Side chains at the interface of a nanobody and a bacterial four helix bundle protein

The surface this nanobody covers is made of two helical stretches and their neighbouring loops. It belongs to a bacterial four helix bundle protein, and it offers a patch of leucine, alanine, proline and valine bordered by charged side chains, mostly positive.

Target sequence: MKTFRTFRLASKFYKLCRALPLKGTMRDQLLRAASSIALNLAEGRGKSSLKDQRRFFHIALGSLRECQAIFILEELEESPAYKVLDSLGAHLYRLIQNMQ

Starting nanobody: QVQLVESGGGLVQPGGSLRLSCAASGFTLSDLWNYWVRQAPGKGPEWLSHMSPDGSDIKYTDSVKGRFTISRDNAKNTLYLQMNSLKPDDTAVYYCVAVDFGDDGGIYWGQGTQVTVSS

In silico complex, binder last:
């Protein structure tokens, strides 16, 4: 279940982001983007057509890139959350490629 | 009850050394990924070093590489940070963190120990 594994990584990433000691607007932006990855993976999995599934997975990829940018801006690349984000990106990219 | 307790902090002059300890109870440190994190006043957290469960993956952030050494005594269930050549910029609260990357896993934080590097 490749989609389920990718969703579990997105869920773990969100949990690790909640544990980061970020504050204010950047914390809000990160948590919104992180949750969007998981939610769009779940939404795409529920679609009947591959075209619709792929659209939601591309939305998830956009949210993932937003998270990567926030981690770079906040200098958090050595955190455990970034380790999971990197793995999540690789899994999401492969998921999208395998649907073409 | 799961607990991490840091100790060994204190006041030290620039150029000095300290050894931090982190004793774990309620779980086995070598089952998890172990981290040292510090937070200085007015700054965000800095993830300094980590060690994998089997001890084979050890990493340091550039600001401490060559000065700090992470180690673990599995028999004592204790993580260490040897800090040498301390600078005023190393002044912070130091936290021990254990991360379970499994599906139902969590993050365990100690309460922190203060390190102050001052003349």
């Amino acid at each position: 279940m490749k989609t389920f594994r990718t969703f579990r990584l997105a869920s773990k990433f969100y949990k690790l982001c909640r544990a980061l000691p970020l504050k204010g607007t950047m914390r809000d932006q990160l948590l919104r983007a992180a949750s969007s990855i998981a939610l769009n993976l779940a939404e795409g999995r529920g679609k009947s057509s591959l075209k619709d599934q792929r659209r939601f997975f591309h939305i998830a990829l956009g949210s993932l890139r937003e998270c990567q940018a926030i981690f770079i801006l906040e200098e958090l690349e050595e955190s455990p959350a970034y380790k999971v984000l990197d793995s999540l990106g690789a899994h999401l990219y492969r998921l999208i490629q395998n649907m073409q | 009850q799961v607990q991490l307790v840091e100790s060994g902090g204190g006041l030290v002059q620039p150029g000095g050394s300290l050894r931090l300890s982190c004793a774990a109870s309620g779980f086995t440190l070598s089952d998890l990924w172990n981290y040292w994190v510090r937070q200085a006043p007015g700054k965000g957290p800095e993830w300094l070093s980590h060690m994998s469960p089997d001890g084979s993956d050890i990493k340091y952030t550039d600001s401490v590489k060559g000065r700090f050494t992470i180690s673990r005594d599995n028999a004592k269930n204790t993580l260490y940070l040897q800090m040498n050549s301390l600078k005023p910029d190393d002044t912070a609260v130091y936290y021990c963190v254990a991360v379970d990357f499994g599906d139902d896993g969590g993050i365990y934080w100690g309460q922190g120990t203060q390190v102050t590097v001052s003349s």

Every structure and binding effect described here comes from computation, and none has been measured. Residues are numbered sequentially along each chain, without an antibody numbering scheme.

At the start, the binder's CDR3 loop makes many of the contacts. Its F101 lies against the target's L16, P80, K83 and V84, with V99 and I107 touching the same patch, while D100, D103 and G105 make polar contacts with the target's R8 or K12. The binder's W33 and Y35 in CDR1 and P45 and W47 in the framework complete the interface. Each candidate carries one or two swaps in the binder and is compared with the baseline, the best design so far.

The first candidate is I107W, in CDR3. Basically, this swap pushes predicted binding downward. Isoleucine rests against the target's L16 and A19, whereas the tryptophan variant cannot be placed reliably. Tryptophan is also hydrophobic, so the trouble may be the shape of its fused double ring. The baseline keeps I107.

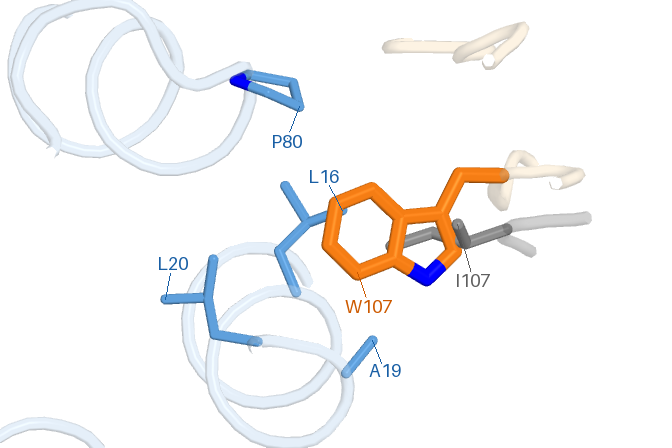
I107W beside the target's L16, A19, L20 and P80, with the old side chain gray, the new one orange and target residues blue. Only one of the repeated predictions is pictured each time, with dashes for its possible hydrogen bonds; the text counts only contacts that most of the models share.

Note on F101L, also in CDR3: predicted binding stays about where it was. Phenylalanine touches the target's L16, P80, K83 and V84, and the smaller leucine keeps only K83. The contacts do not explain why this costs so little. With no gain, F101 stays.

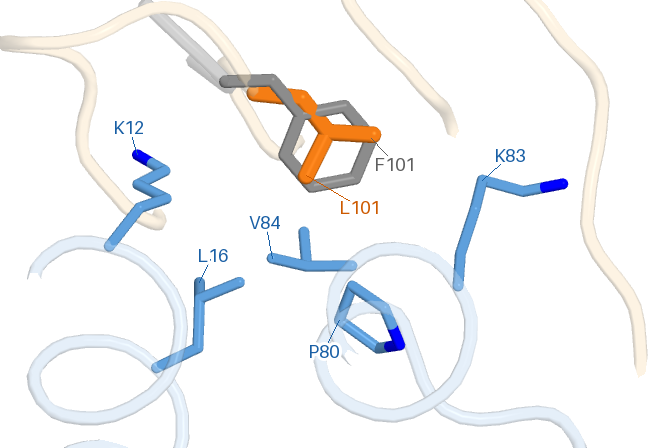
F101L with the target's L16, P80, K83 and V84.

The paired CDR3 change V99M and D103I seems to hurt predicted binding. In the baseline, valine touches the target's P80 and aspartate forms a salt bridge with its R8. The variant has no dependable pose. Isoleucine cannot pair with a charge and methionine is longer than valine, so either could be responsible. Neither is kept.

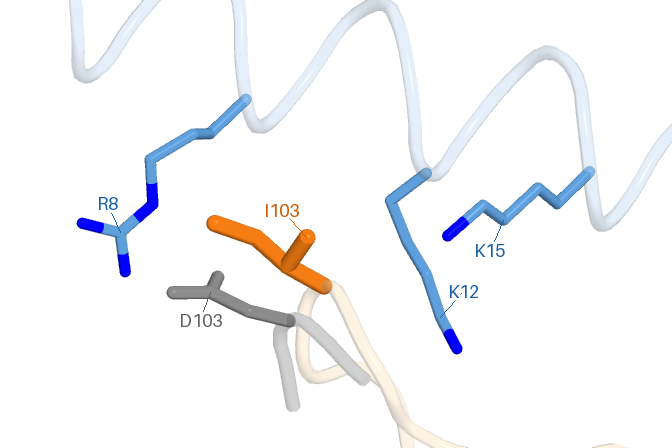
D103I, laid onto the baseline's pose, near the target's R8, K12 and K15.

Predicted binding to the target after W33A, in CDR1: about unchanged. Tryptophan lies against the target's K83, while alanine makes no lasting contact. That particular contact appears dispensable in this design, but removing it gains nothing, and W33 remains.

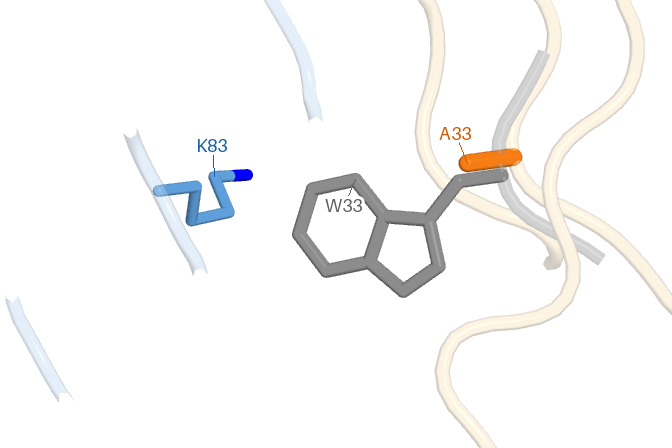
W33A beside the target's K83.

With V99F and G105Y together in CDR3, the modelled complex is likely looser than the baseline's. Valine touches the target's P80, and glycine's backbone hydrogen bonds to its K12. With two rings added, the binder's position becomes uncertain. Crowding is plausible, though we cannot assign it to either site, and both swaps are dropped.

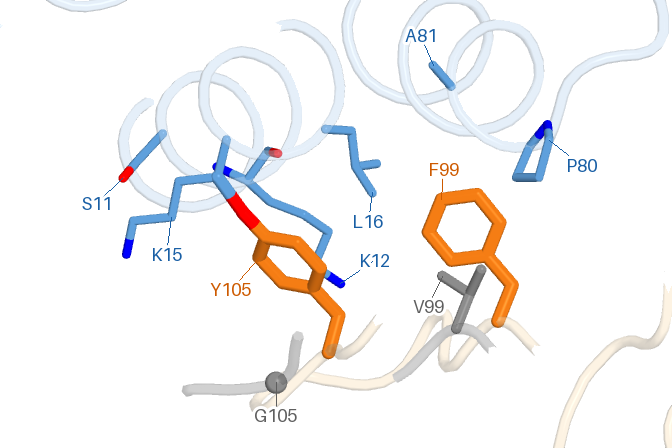
V99F and G105Y near the target's K12, K15, L16 and P80.

Next comes Y35M in CDR1, which pushes predicted binding downward. Tyrosine sits against the target's P80, and no trustworthy pose emerges with methionine. Aromatic faces stack well on proline rings, and a flexible chain may be a poor substitute. Y35 stays.

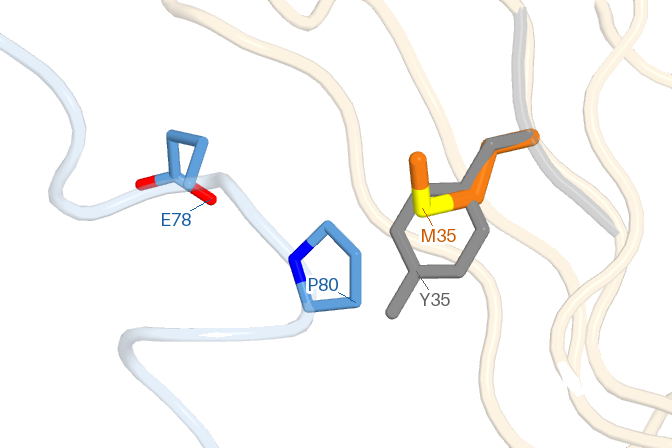
Y35M, laid onto the baseline's pose, near the target's E78 and P80.

Note on F101K with G106R, both in CDR3: computed binding goes down. Phenylalanine covers the nonpolar patch, and glycine only grazes the target's K12. The variant's placement is unresolved. Two positive charges near the target's K12 and K83 could be repelled, although their effects cannot be separated. The baseline is unchanged.

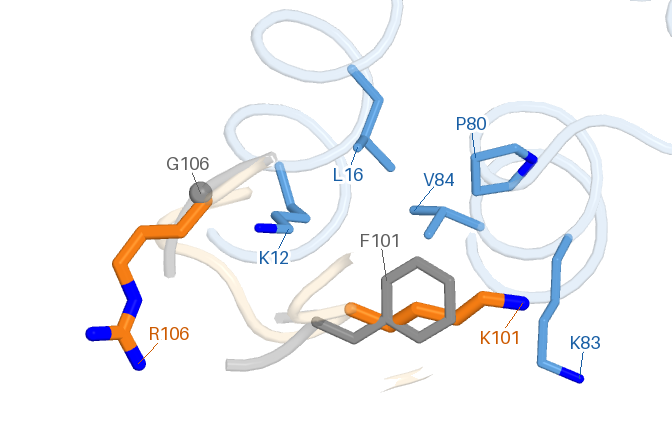
F101K and G106R, laid onto the baseline's pose, near the target's K12, L16, P80 and K83.

The I107Y change in CDR3 seems to help predicted binding. Tyrosine keeps isoleucine's contacts with the target's L16 and A19, reaches P80 and adds a hydrogen bond to the backbone of L16. Elsewhere, the binder's D57 gains a salt bridge with the target's K83, and D103 loses its packing against the target's R8. A single ring with a hydroxyl may fit and bond here in a way tryptophan cannot. I107Y enters the baseline.

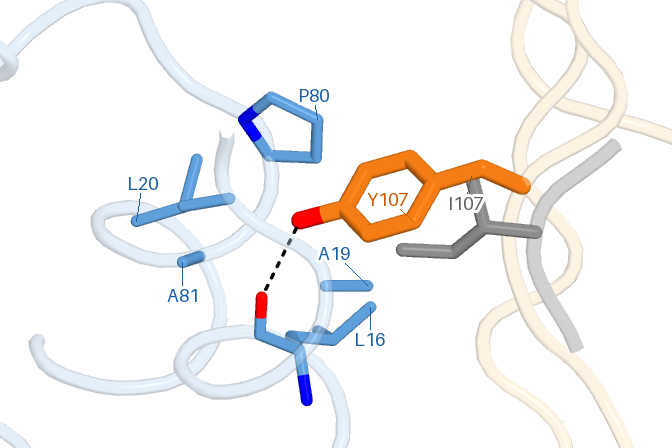
I107Y with the target's L16, A19, L20 and P80.

Predicted binding after W33E in CDR1 and V99I in CDR3: greatly reduced. The original residues touch the target's K83 and P80 respectively, and the variant settles into no reliable pose. One might expect glutamate to pair with lysine and isoleucine to pass for valine, yet together they are poorly tolerated. Neither is carried forward.

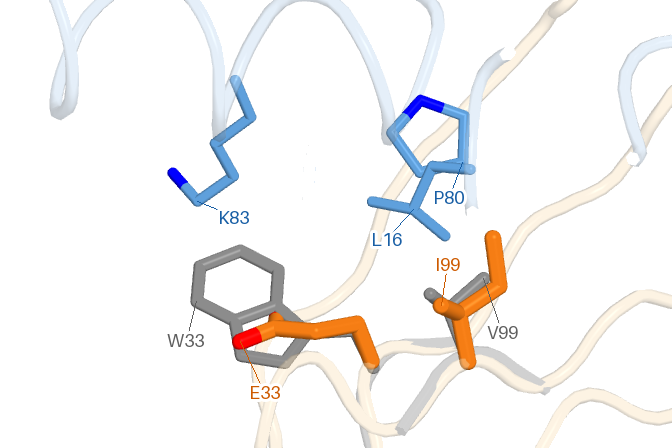
V99I and W33E, laid onto the baseline's pose, near the target's L16, P80 and K83.

With G105P in CDR3, the modelled complex is likely much tighter than the baseline's. By now the glycine has no persistent contact with the target, whereas proline nestles against its K12, K15 and L16. Lysine has a long hydrocarbon stem, so even this charged region can accept a nonpolar ring. Proline also restricts the backbone, which may reduce the cost of ordering the loop. G105P joins I107Y in the baseline.

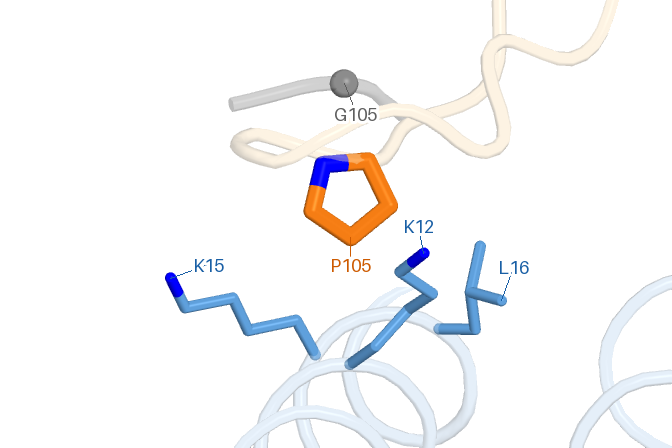
G105P against the target's K12, K15 and L16.

At the same position, P105E pushes predicted binding sharply downward. Proline's contacts with the target's K12, K15 and L16 give way to an uncertain pose. Glutamate looks complementary to two lysines, but the result suggests that compact packing or loop rigidity matters more here than opposite charge. P105 stays.

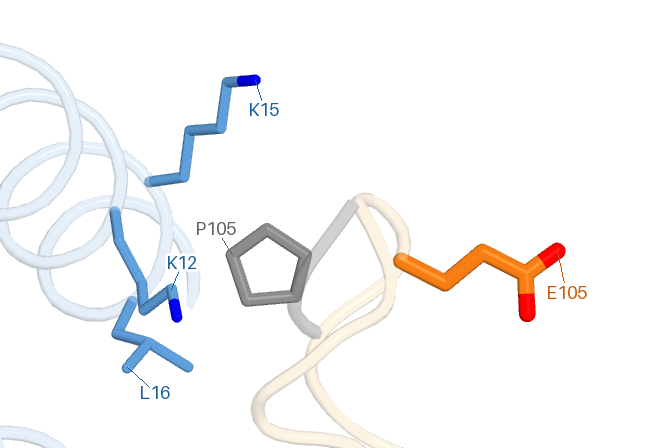
P105E, laid onto the baseline's pose, near the target's K12, K15 and L16.

Note on Y35V in CDR1 with F101N in CDR3: predicted binding goes down steeply. Valine still touches the target's P80. Asparagine keeps a backbone hydrogen bond that F101 now makes to the target's K12, along with the P80 and V84 contacts, and adds a hydrogen bond to the P80 backbone, but it loses L16 and K83. Around them, the binder's W33, W47 and H50 find new contacts, while W47 and K59 lose theirs with the target's E78, including a salt bridge from K59. The new contacts apparently cannot make up for two missing rings, and neither swap is kept.

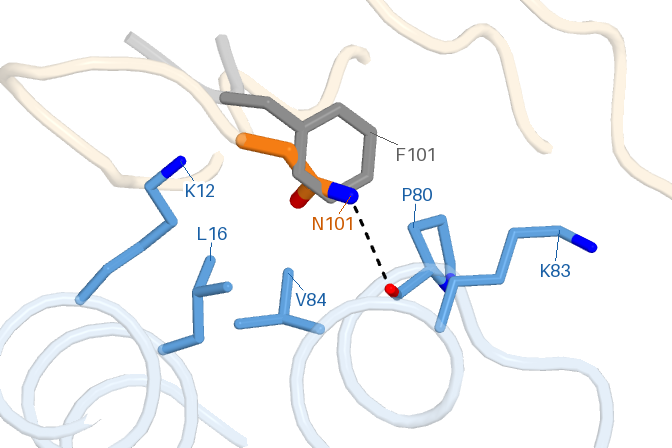
F101N with the target's K12, L16, P80, K83 and V84.

The Y35T change, alone in CDR1, seems to hurt predicted binding badly. Threonine does not hold tyrosine's contact with the target's P80, and the binder's K59 stops packing against the target's E78. Together with the methionine result, this suggests that the ring matters, since neither a hydroxyl nor a nonpolar chain replaces it. Y35 remains.

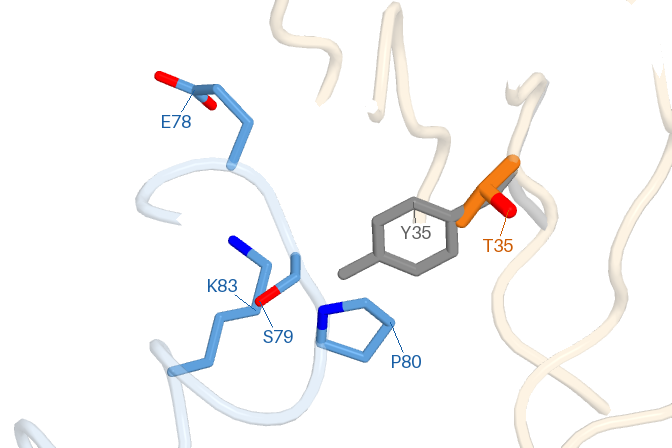
Y35T near the target's E78, S79, P80 and K83.

Predicted binding after G102S and G106A, both in CDR3: improved. Serine brushes the target's K12 just as glycine does, and alanine gives up a faint contact with its L16. The new interaction is a backbone hydrogen bond from the binder's D103 to the target's K15. Replacing two glycines may steady the loop, though neither swap can be credited alone. Both enter the baseline.

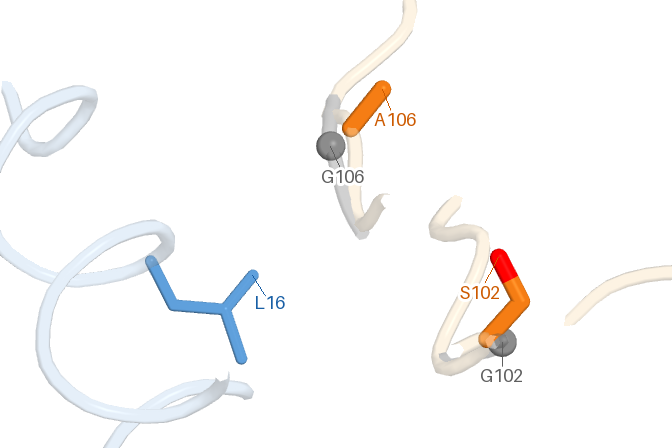
G102S and G106A near the target's L16.

With W33E in CDR1 and F101Y in CDR3, the modelled complex is likely much looser than the baseline's. Glutamate scarcely reaches the target's K83, where tryptophan rested. Tyrosine keeps most of phenylalanine's contacts and hydrogen bonds to the target's P80 backbone, but loses K83. Two salt bridges also disappear, from the binder's D57 to the target's K83 and from the binder's K59 to the target's E78, which may explain the drop. Both swaps are set aside.

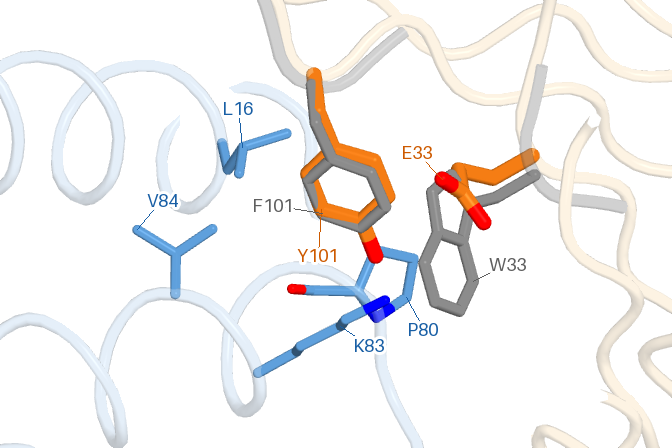
F101Y and W33E with the target's L16, P80, K83 and V84.

Taken alone, F101Y pushes predicted binding downward. Tyrosine retains the backbone hydrogen bond to the target's K12 and all four nonpolar contacts, but the binder's K59 again loses its salt bridge with the target's E78. The hydroxyl may be awkward in this nonpolar site. The drop is smaller than for the preceding pair, suggesting that W33E adds a cost of its own. F101 stays.

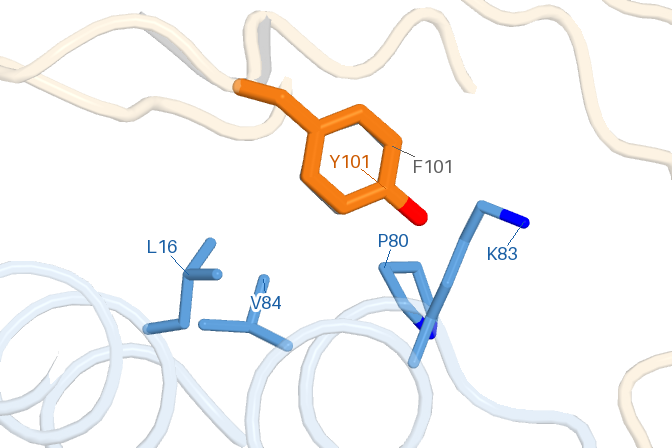
F101Y with the target's L16, P80, K83 and V84.

Note on V99M with S102Q, both in CDR3: predicted binding goes far down. Valine touches the target's P80 and serine skims its K12, while the variant with longer side chains cannot be positioned with confidence. Space may be limited, but the cause is not isolated, and neither swap is kept.

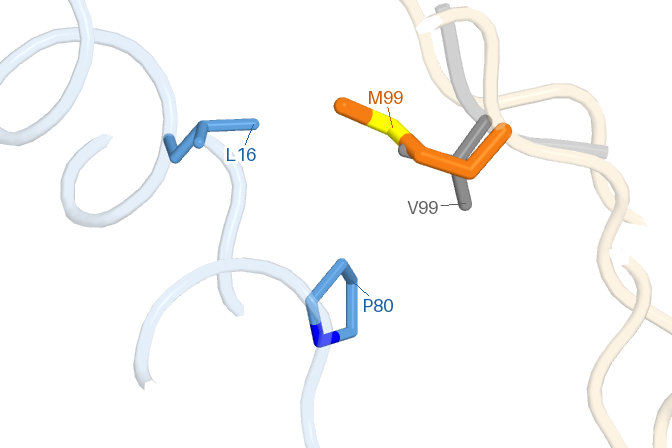
V99M near the target's L16 and P80.

The best design overall carries G102S, G105P, G106A and I107Y, all in CDR3. It is predicted to bind far better than the start, with moderate confidence in the modelled interface.

Final nanobody: QVQLVESGGGLVQPGGSLRLSCAASGFTLSDLWNYWVRQAPGKGPEWLSHMSPDGSDIKYTDSVKGRFTISRDNAKNTLYLQMNSLKPDDTAVYYCVAVDFSDDPAYYWGQGTQVTVSS

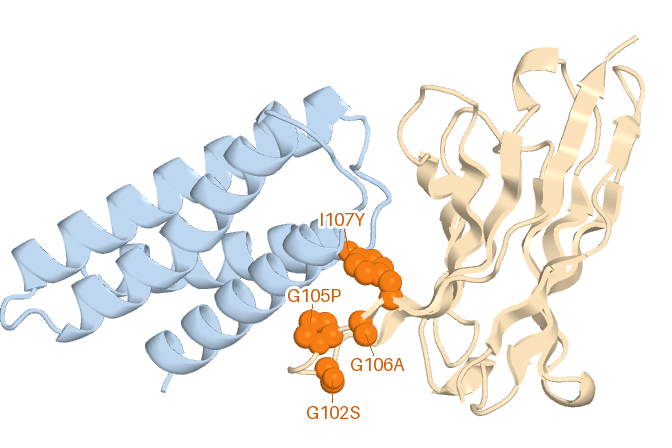
The whole final complex, with the target pale blue, the binder pale orange and side chains that differ from the start as orange spheres.

For this target, the predictions favor a binder that surrounds the target's P80 and L16 with rings. Binder positions 35 and 107 do best with tyrosine, the latter adding a hydrogen bond to the target's backbone. Position 105 favors proline against the target's K12, K15 and L16, and position 101 suits a nonpolar side chain, phenylalanine or leucine. Serine at 102 and alanine at 106 help as a pair. The final model also retains the binder's W47 against the target's E78 to P80, and salt bridges from the binder's D57, K59 and D103 to the target's K83, E78 and R8 respectively.

The predictions disfavor tryptophan at binder position 107, glutamate at 105, tyrosine at 101 and loss of the ring at 35. Valine is the cautious choice at 99, although larger residues appear only alongside other swaps. Position 33 tolerates alanine in the starting design, but both pairs containing glutamate there fare poorly, so a nearby target lysine is not enough reason to add an acid.